Design review of an antibody Fv against a DUF465 domain-containing protein

The target is a DUF465 domain-containing protein from Roseobacteraceae.

Target sequence: MKTKVLERVASVSARVNALKNRKSKLEGEIAAEEGRPAPDTLRLRHLKARKLLIRDQLARYEGVLRTLRPLAGHVAARQKGATG

Starting Fv, with heavy chain (HC) and light chain (LC) each numbered sequentially: VH: EVQLVESGAEVKKPGASVKVSCKASGYTFTNVYIHWVRQAPGQRLEWMGWINPNSGGTKYSQKFQDRVTITRDTSASTAYMELSSLRSEDTAIYYCARGLEEDSSSGYSGFLADFEYWGQGTLVTVSS VL: QSALTQPASVSGSPGQSITISCTGTSSDVDGLLAVSWFQQHPGKAPKLMLYDVIARPSGVSSRFSGSKSGNTASLTISGLQAEDEADYYCSSDWSDNTVVFGGGTKLTVL

Backbone model:
Amino acid sequence: MKTKVLERVASVSARVNALKNRKSKLEGEIAAEEGRPAPDTLRLRHLKARKLLIRDQLARYEGVLRTLRPLAGHVAARQKGATG
Amino acid sequence: EVQLVESGAEVKKPGASVKVSCKASGYTFTNVYIHWVRQAPGQRLEWMGWINPNSGGTKYSQKFQDRVTITRDTSASTAYMELSSLRSEDTAIYYCARGLEEDSSSGYSGFLADFEYWGQGTLVTVSS
Amino acid sequence: QSALTQPASVSGSPGQSITISCTGTSSDVDGLLAVSWFQQHPGKAPKLMLYDVIARPSGVSSRFSGSKSGNTASLTISGLQAEDEADYYCSSDWSDNTVVFGGGTKLTVL
């Protein structure tokens, strides 16, 4: 089971990074639209809805990481034992 | 323009292996994951696995993990999917697919399954 | 043991709205967090219609919209047209970095 905890941390972390990148792109699109002389309010509402969905996904995955990372630390310490 | 061009149709006997190629163009090949998806006649889409072309790292569907190998040749901008121990139920169209390109510095572009680009499909027929 | 359940078929008349559902077997981290929808006409590769539950790629009509409630994602097609007759697949990414497609839904335009 120790290898599974480390693999789970790695896979959830990869998803968090991918979603953070997508969120950052959305933030840029929102800022660009808000900076226009006559921003499209329907487009802004849609972009902000997309950002909200990603925020909720990130919160759930980051909660999982808060649980898993201490377990992964314990597993890694045991794997490093005196025999090295 | 992003394009994924697959190798031609194949006819194989049970027990043989097949290797399908997917040549990518119109973007930096090593920046974006490549996925393989198959579809038997009249059946659903089935995800087979992905490769990170930069590292060569892979992930396989549990259904195929014992028989599938996904590789790449970065100098040829080409990904490969090899399926061994073929059976008649492996008769299908095999697609390579690429997701949306994200920030190139992340190393995770195309990781998510939002497949905007697809190869034309490669028909593999397994018959006696 | 990931699975996405879609109805086998749906039908509607031109001009109507129809909804295709996609229900996951888990409502937690591995649920429908990053849902995509694909349209497939016979003999053609799938076409991405929606990603991230609601996002439309460039060139996809606003007649196609998405939503999610609990463990069910939905694709809604408004102003149904004959050309919308096709197979529709949902997909989701799972936290173990695998991808699952739904079984597909055949849309018939009457």

All structures and changes in binding described here are computed predictions, not measurements.

The first variant combines HC S104D with LC W94L/S95F, and predicted affinity decreases. In the starting design, LC W94 and S95 in CDR-L3 only graze target R15 and R8 respectively, while HC S104 in CDR-H3 has no stable partner. The variant cannot be placed reliably on the target, and those faint original contacts do not explain the loss.

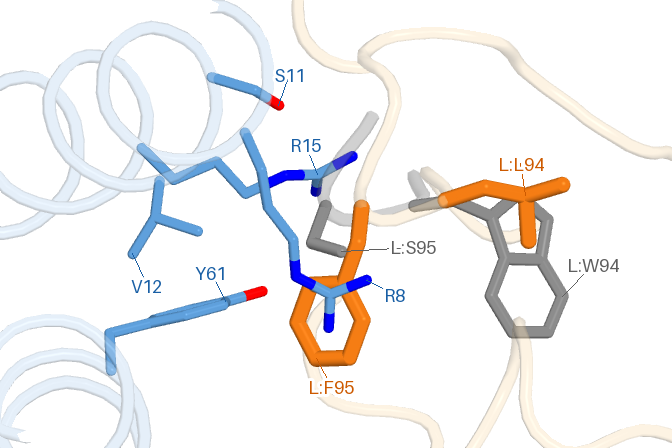
LC W94L/S95F is shown with target R8, R15 and Y61, with old side chains in gray, new ones in orange and target residues in blue. In every panel, a dashed line is a polar contact in that particular model; the text follows the consensus of the predictions, so the two can differ.

HC L100H/L112T with LC N97K underperforms the parent sequence by a wide margin in silico. HC L100 has no lasting contact, but HC L112 and LC N97 both brush target R15. A lysine beside that arginine could be repelled, although there is no dependable model of the complex to check this against.

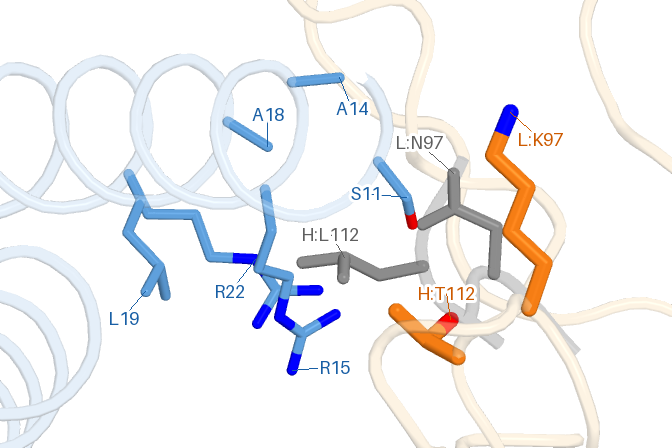
HC L112T and LC N97K appear with target S11, R15, A18 and R22.

With HC Y108Q/L112E/D114E and LC D96N, predicted affinity decreases. In the parent sequence, HC Y108 rests against target A14 and HC D114 forms a salt bridge with target R22. The variant gives up an aromatic ring and puts a charge in place of hydrophobic HC L112. Either could be costly, but its binding mode is uncertain.

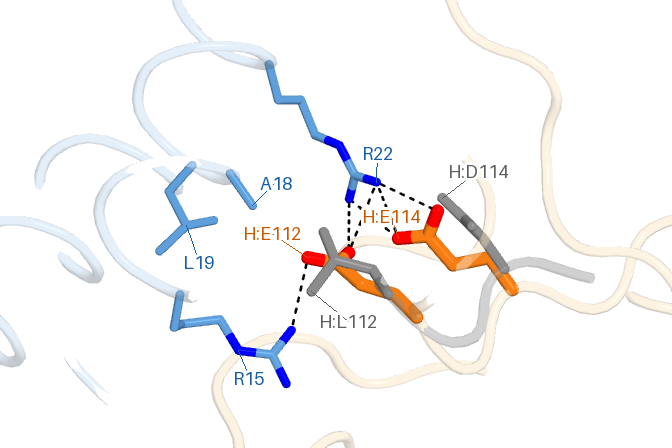
HC L112E/D114E is drawn beside target R15, A18, L19 and R22.

LC L33H/Y51V/I54V brings a large decrease in predicted affinity. LC L33 in CDR-L1 originally packs against target R60 and has a backbone hydrogen bond with Q57. LC I54 in CDR-L2 lies along target H46, A49, R50 and L53, with a backbone hydrogen bond to H46, while framework residue LC Y51 skims target R50. No convincing complex emerges, possibly because two hydrophobic contact points change at once.

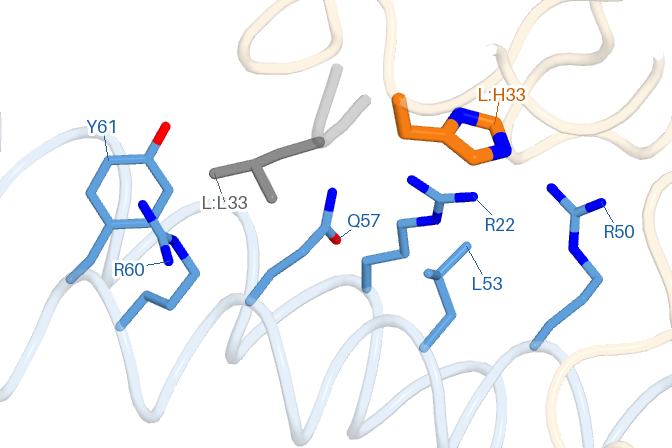
LC L33H is shown among target residues including Q57, R60 and Y61.

For HC D103N/Y108I/D114N with LC N97Q, predicted affinity decreases sharply. HC D103 and LC N97 are marginal contacts in the parent sequence, whereas HC Y108 packs against target A14 and HC D114 pairs with target R22. Asparagine keeps the shape of aspartate but lacks the charge for a salt bridge, a plausible contributor to this variant's failure to settle on the target.

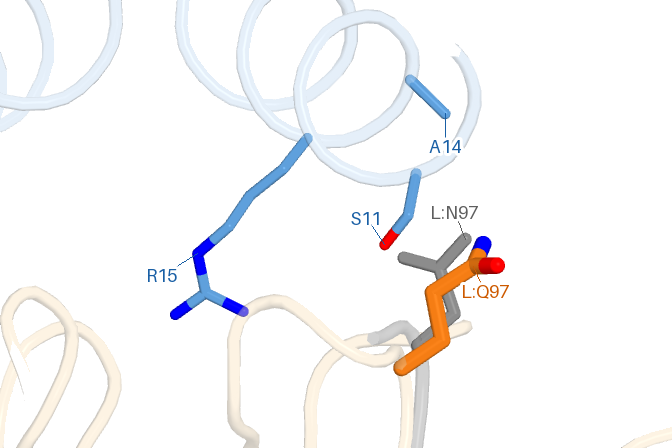
LC N97Q appears with target S11, A14 and R15.

HC E101R/S106H with LC L33P/I54L strongly underperforms in silico. Neither HC position engages the target steadily in the parent sequence, so suspicion falls on the LC pair. Proline restricts the backbone where it hydrogen-bonds with target Q57, and leucine changes the branching of a side chain fitted against a target helix. Both readings are tentative, since the variant has no well-defined placement.

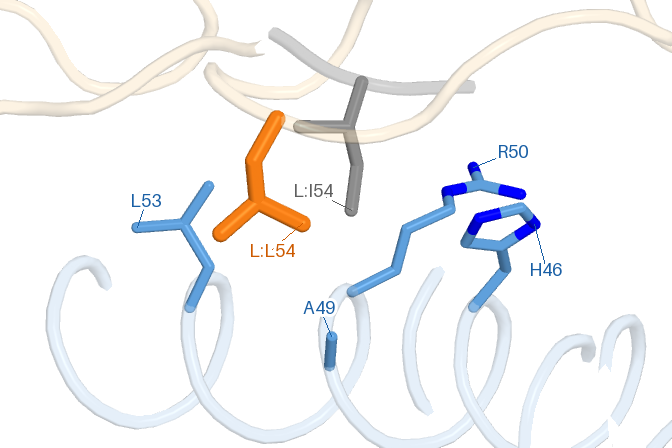
LC I54L is drawn with target H46, A49, R50 and L53.

Combining HC L112Y with LC S27W/L33T/W94D greatly decreases predicted affinity. Threonine offers less hydrophobic surface than the leucine that lay against target R60. HC L112 and LC W94 had only glancing contact with target R15, and LC S27 had no regular partner. The modelled complex is too uncertain to separate these effects.

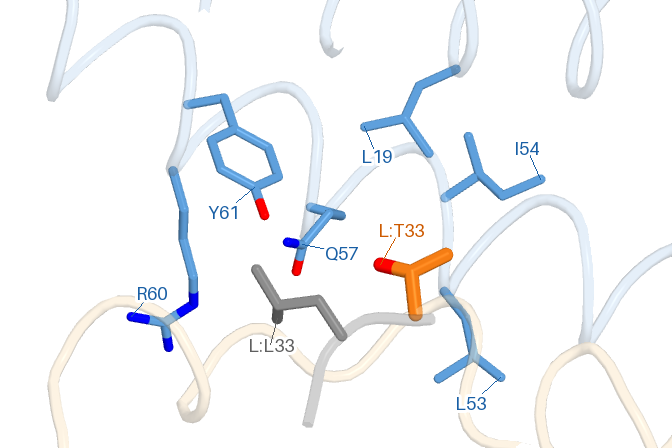
LC L33T is shown with target L53, Q57, R60 and Y61.

HC E102D/L112F/D114E with LC S95L outperforms the starting design in silico and becomes the parent sequence. Both swapped acids keep their salt bridges to target R22. Where HC L112 only grazed target R15, F112 packs against target R15, A18 and R22. LC L95 reaches target Y61, whereas the serine merely brushed target R8. The added packing probably helps, since arginine offers an aliphatic stem and a flat face to an aromatic ring, but no mutation is tested alone.

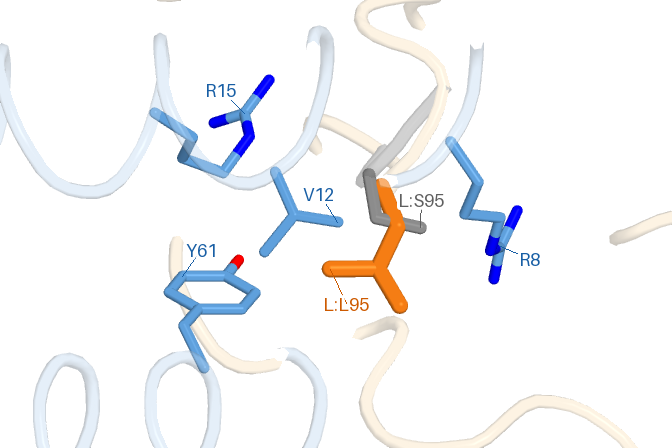
LC S95L appears with target R8, V12, R15 and Y61.

Adding HC L100I/G107S/G110F and LC A34S increases predicted affinity, and all four are carried forward. HC F110 packs against target A14, which the glycine did not. HC positions 100 and 107 still lack stable contacts, and LC position 34 still skims target Q57. Elsewhere, HC D103 gains packing against target K25, LC V53 meets target L53, and LC D52 gains a hydrogen bond to target Q57. Part of the benefit may therefore come from how the loops sit.

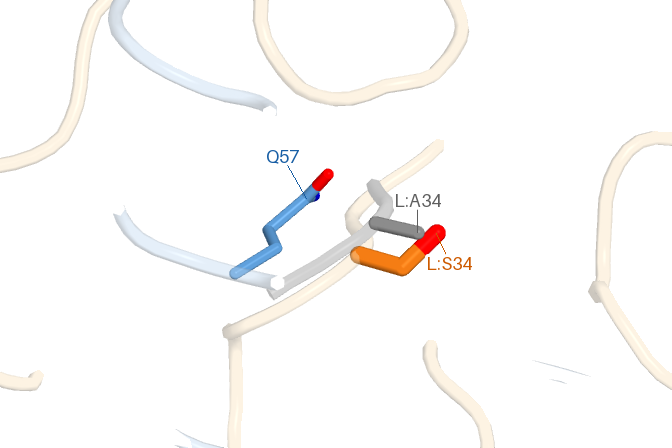
LC A34S is drawn beside target Q57.

HC D102E/Y108S/F111L leaves predicted affinity about the same, and the parent sequence stays. HC E102 keeps the salt bridge to target R22 and adds packing against A18, while HC L111 loses the phenylalanine's contacts with target S11 and R15. The gain and loss may offset each other. HC position 108 now only brushes target A14, whether it holds tyrosine or serine.

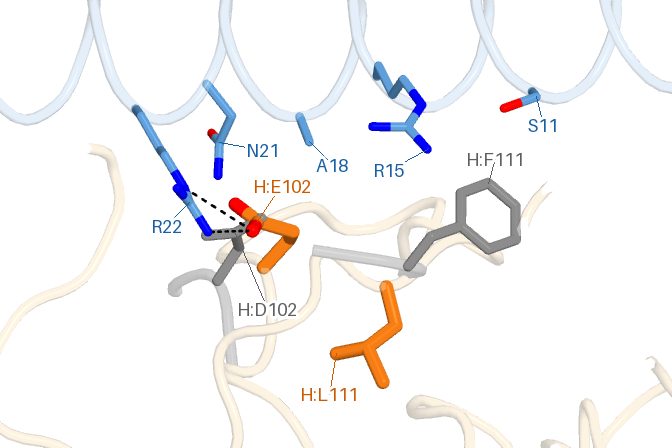
HC D102E/F111L is shown with target S11, R15, A18 and R22.

With HC S104F and LC L33W/A55P, predicted affinity decreases steeply. In the parent sequence, HC S104 hydrogen-bonds to target N21, LC L33 fits against target Q57, R60 and Y61, and LC A55 lies against target R50. Phenylalanine removes a hydroxyl, tryptophan may be too bulky, and proline may distort CDR-L2. No trustworthy complex is available to distinguish these explanations.

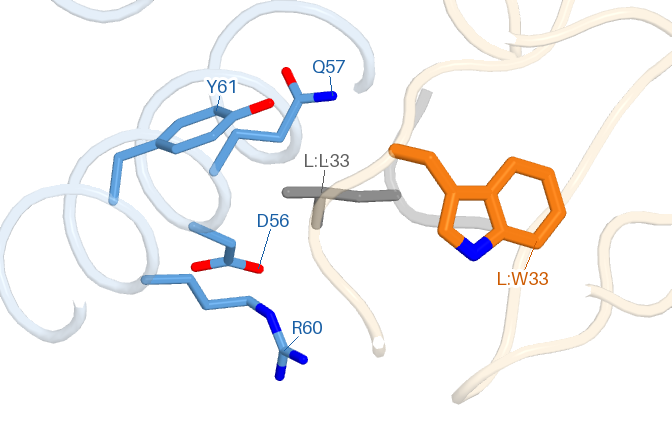
LC L33W appears with target D56, Q57, R60 and Y61.

HC D102E/S105G with LC D30G roughly matches the parent sequence in silico and is not kept. The salt bridge from HC position 102 to target R22 survives, HC position 105 stays unengaged, and LC position 30 remains at the fringe of target R60. HC F111 gains contact with target A14 without evident benefit. Either acid appears acceptable at HC position 102.

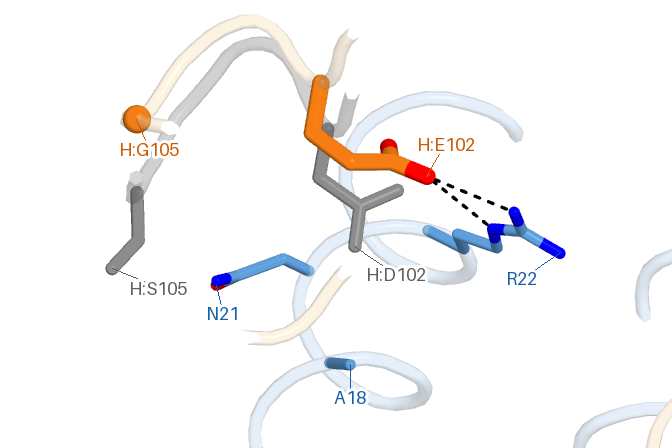
HC D102E/S105G is drawn with target A18, N21 and R22.

HC I100V/S104V/E114I with LC Y51R underperforms heavily in silico. The hydrophobic replacements cannot reproduce the hydrogen bond from HC S104 to target N21 or the salt bridge from HC E114 to target R22. LC R51 also brings positive charge to a position near target R22 and R50. Poorer charge complementarity is a reasonable inference, though the variant's position on the target is unresolved.

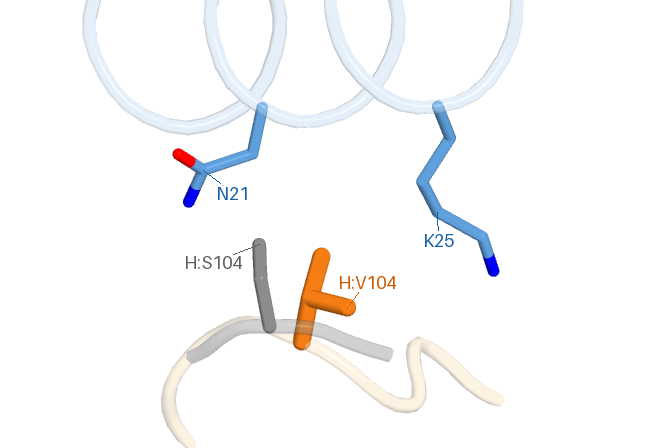
HC S104V is shown beside target N21 and K25.

For HC D102E/F111Y with LC I54V/N97S, the computed result is a large decrease in affinity. HC E102 keeps its salt bridge, and HC Y111 adds hydrogen bonds to target S11 and R15. However, the shorter LC V54 holds only target R50 and L53, losing H46 and A49 along with the backbone hydrogen bond. The hydrogen bonds from LC position 97 to target S11 and from LC D52 to target Q57 also disappear. The LC losses seem to outweigh anything the tyrosine adds.

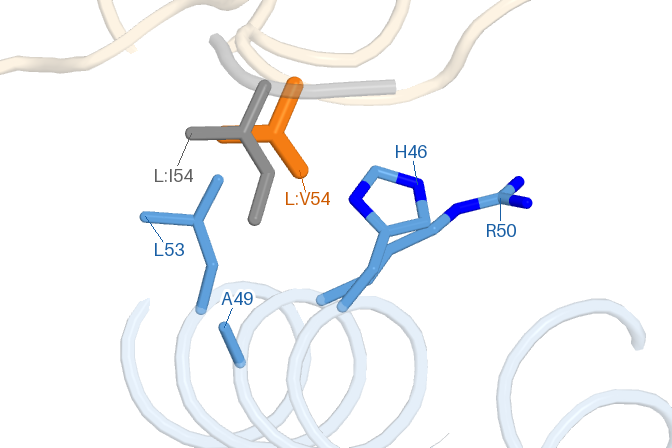
LC I54V appears with target H46, A49, R50 and L53.

HC S104D/F111L/E114D with LC L95F also decreases predicted affinity greatly. HC D104 lets go of target N21 and HC L111 scarcely reaches target R15, although HC D114 still pairs with target R22. LC F95 leaves target V12 and Y61 for packing against R8 and a backbone hydrogen bond with S11. HC D103 loses target K25, HC F112 loses target R15, and LC D52 loses its bond to target Q57, suggesting a broad loosening of the interface.

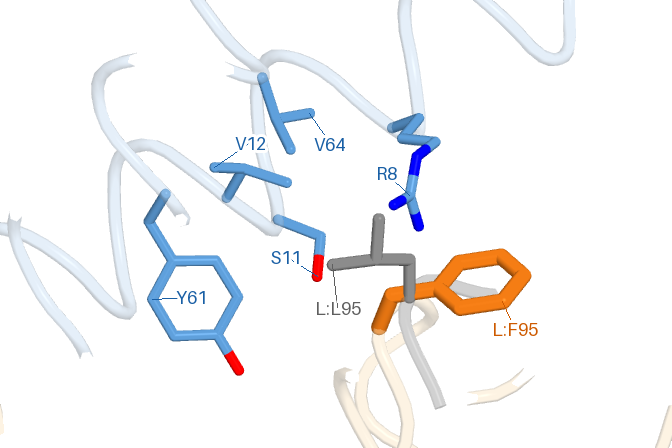
LC L95F is drawn with target R8, S11, V12 and Y61.

HC V32P/F110G with LC G31L increases predicted affinity and becomes the parent sequence. Returning HC position 110 to glycine removes its packing against target A14, but neighbouring HC F111 takes up that contact. LC N97 trades its hydrogen bond to target S11 for packing. Neither HC P32 in CDR-H1 nor LC L31 in CDR-L1 touches the target consistently, so the contacts do not clearly explain the gain.

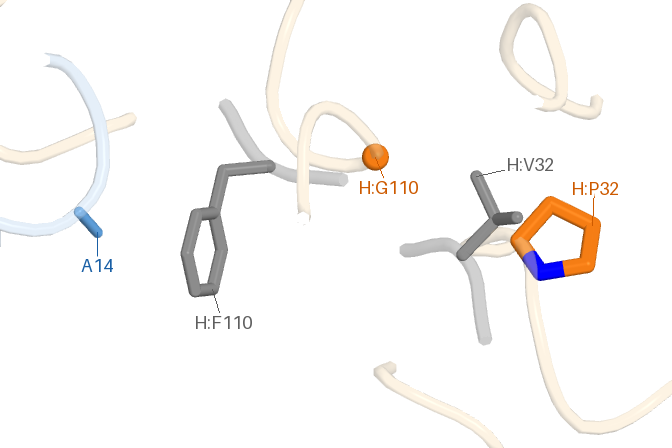
HC V32P/F110G is shown with target A14.

HC E114D with LC L33M/R56N underperforms in silico and is dropped. The mutated positions keep their contacts: HC D114 with target R22, LC M33 with target Q57, R60 and Y61, and LC N56 faintly with target H46. New hydrogen bonds link LC Y51 to target R50 and LC L95 and N97 to target S11. Meanwhile, LC N97 loses its packing there and LC D52 loses its bond to target Q57. These mixed changes leave the cause unclear.

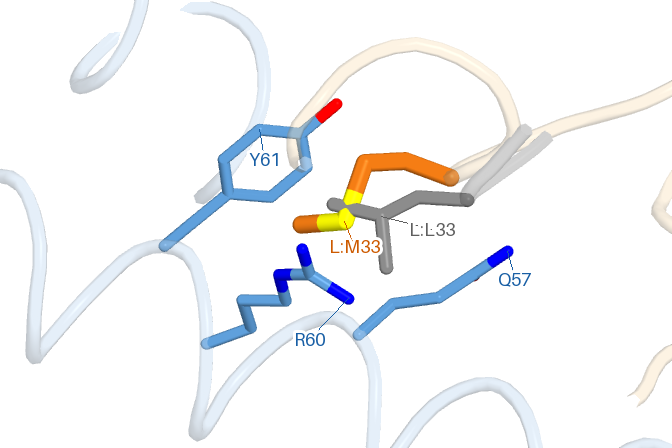
LC L33M appears with target Q57, R60 and Y61.

The best design overall carries HC V32P/L100I/E102D/G107S/L112F/D114E and LC G31L/A34S/S95L. It far outperforms the starting design in silico, and its interface is predicted with confidence.

Final sequence: VH: EVQLVESGAEVKKPGASVKVSCKASGYTFTNPYIHWVRQAPGQRLEWMGWINPNSGGTKYSQKFQDRVTITRDTSASTAYMELSSLRSEDTAIYYCARGIEDDSSSSYSGFFAEFEYWGQGTLVTVSS VL: QSALTQPASVSGSPGQSITISCTGTSSDVDLLLSVSWFQQHPGKAPKLMLYDVIARPSGVSSRFSGSKSGNTASLTISGLQAEDEADYYCSSDWLDNTVVFGGGTKLTVL

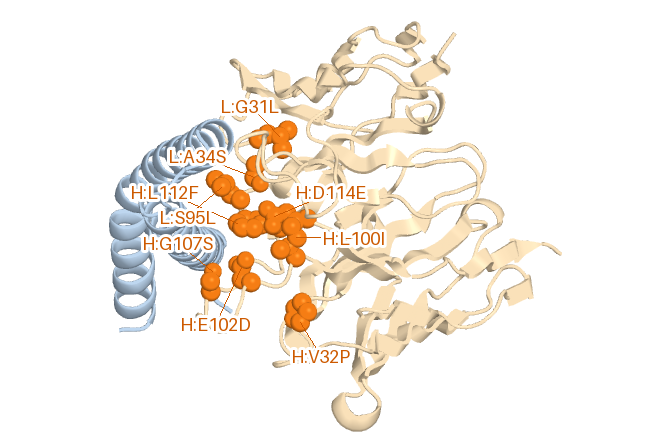
The whole final complex is shown with the target in pale blue, the binder in pale orange and side chains that differ from the start as orange spheres.

The predictions favor a binder that lays hydrophobic side chains along this target's helices and meets its arginines with acids. In the final design, HC F111 covers target A14 and R15, and HC F112 covers target R15, A18, L19 and R22. HC E114 and LC D52 form salt bridges with target R22, and LC D30 forms one with target R60, although an earlier variant tolerates glycine there. Phenylalanine at HC position 112 and glutamate at 114 are the best-supported choices, while HC position 102 accepts either acid.

On the LC side, the predictions favor aliphatic residues of a particular size and shape: L33 against target R60 and Y61, I54 along the target helix from H46 to L53, and L95 against target R8, V12 and Y61. LC V53 and A55 extend this surface, and LC W94 and N97 hydrogen-bond with target R15. The bond from LC D52 to target Q57 is worth watching, as it appears with a predicted gain and disappears in three underperforming variants.

The changes to avoid are replacing LC L33 or I54, even conservatively, removing the charge at HC position 114, and adding positive charge near the target's arginines. Extra hydrogen bonds do not by themselves signal higher predicted affinity, especially where packing is lost. Every variant carries several mutations, so each of these preferences is inferred from combinations.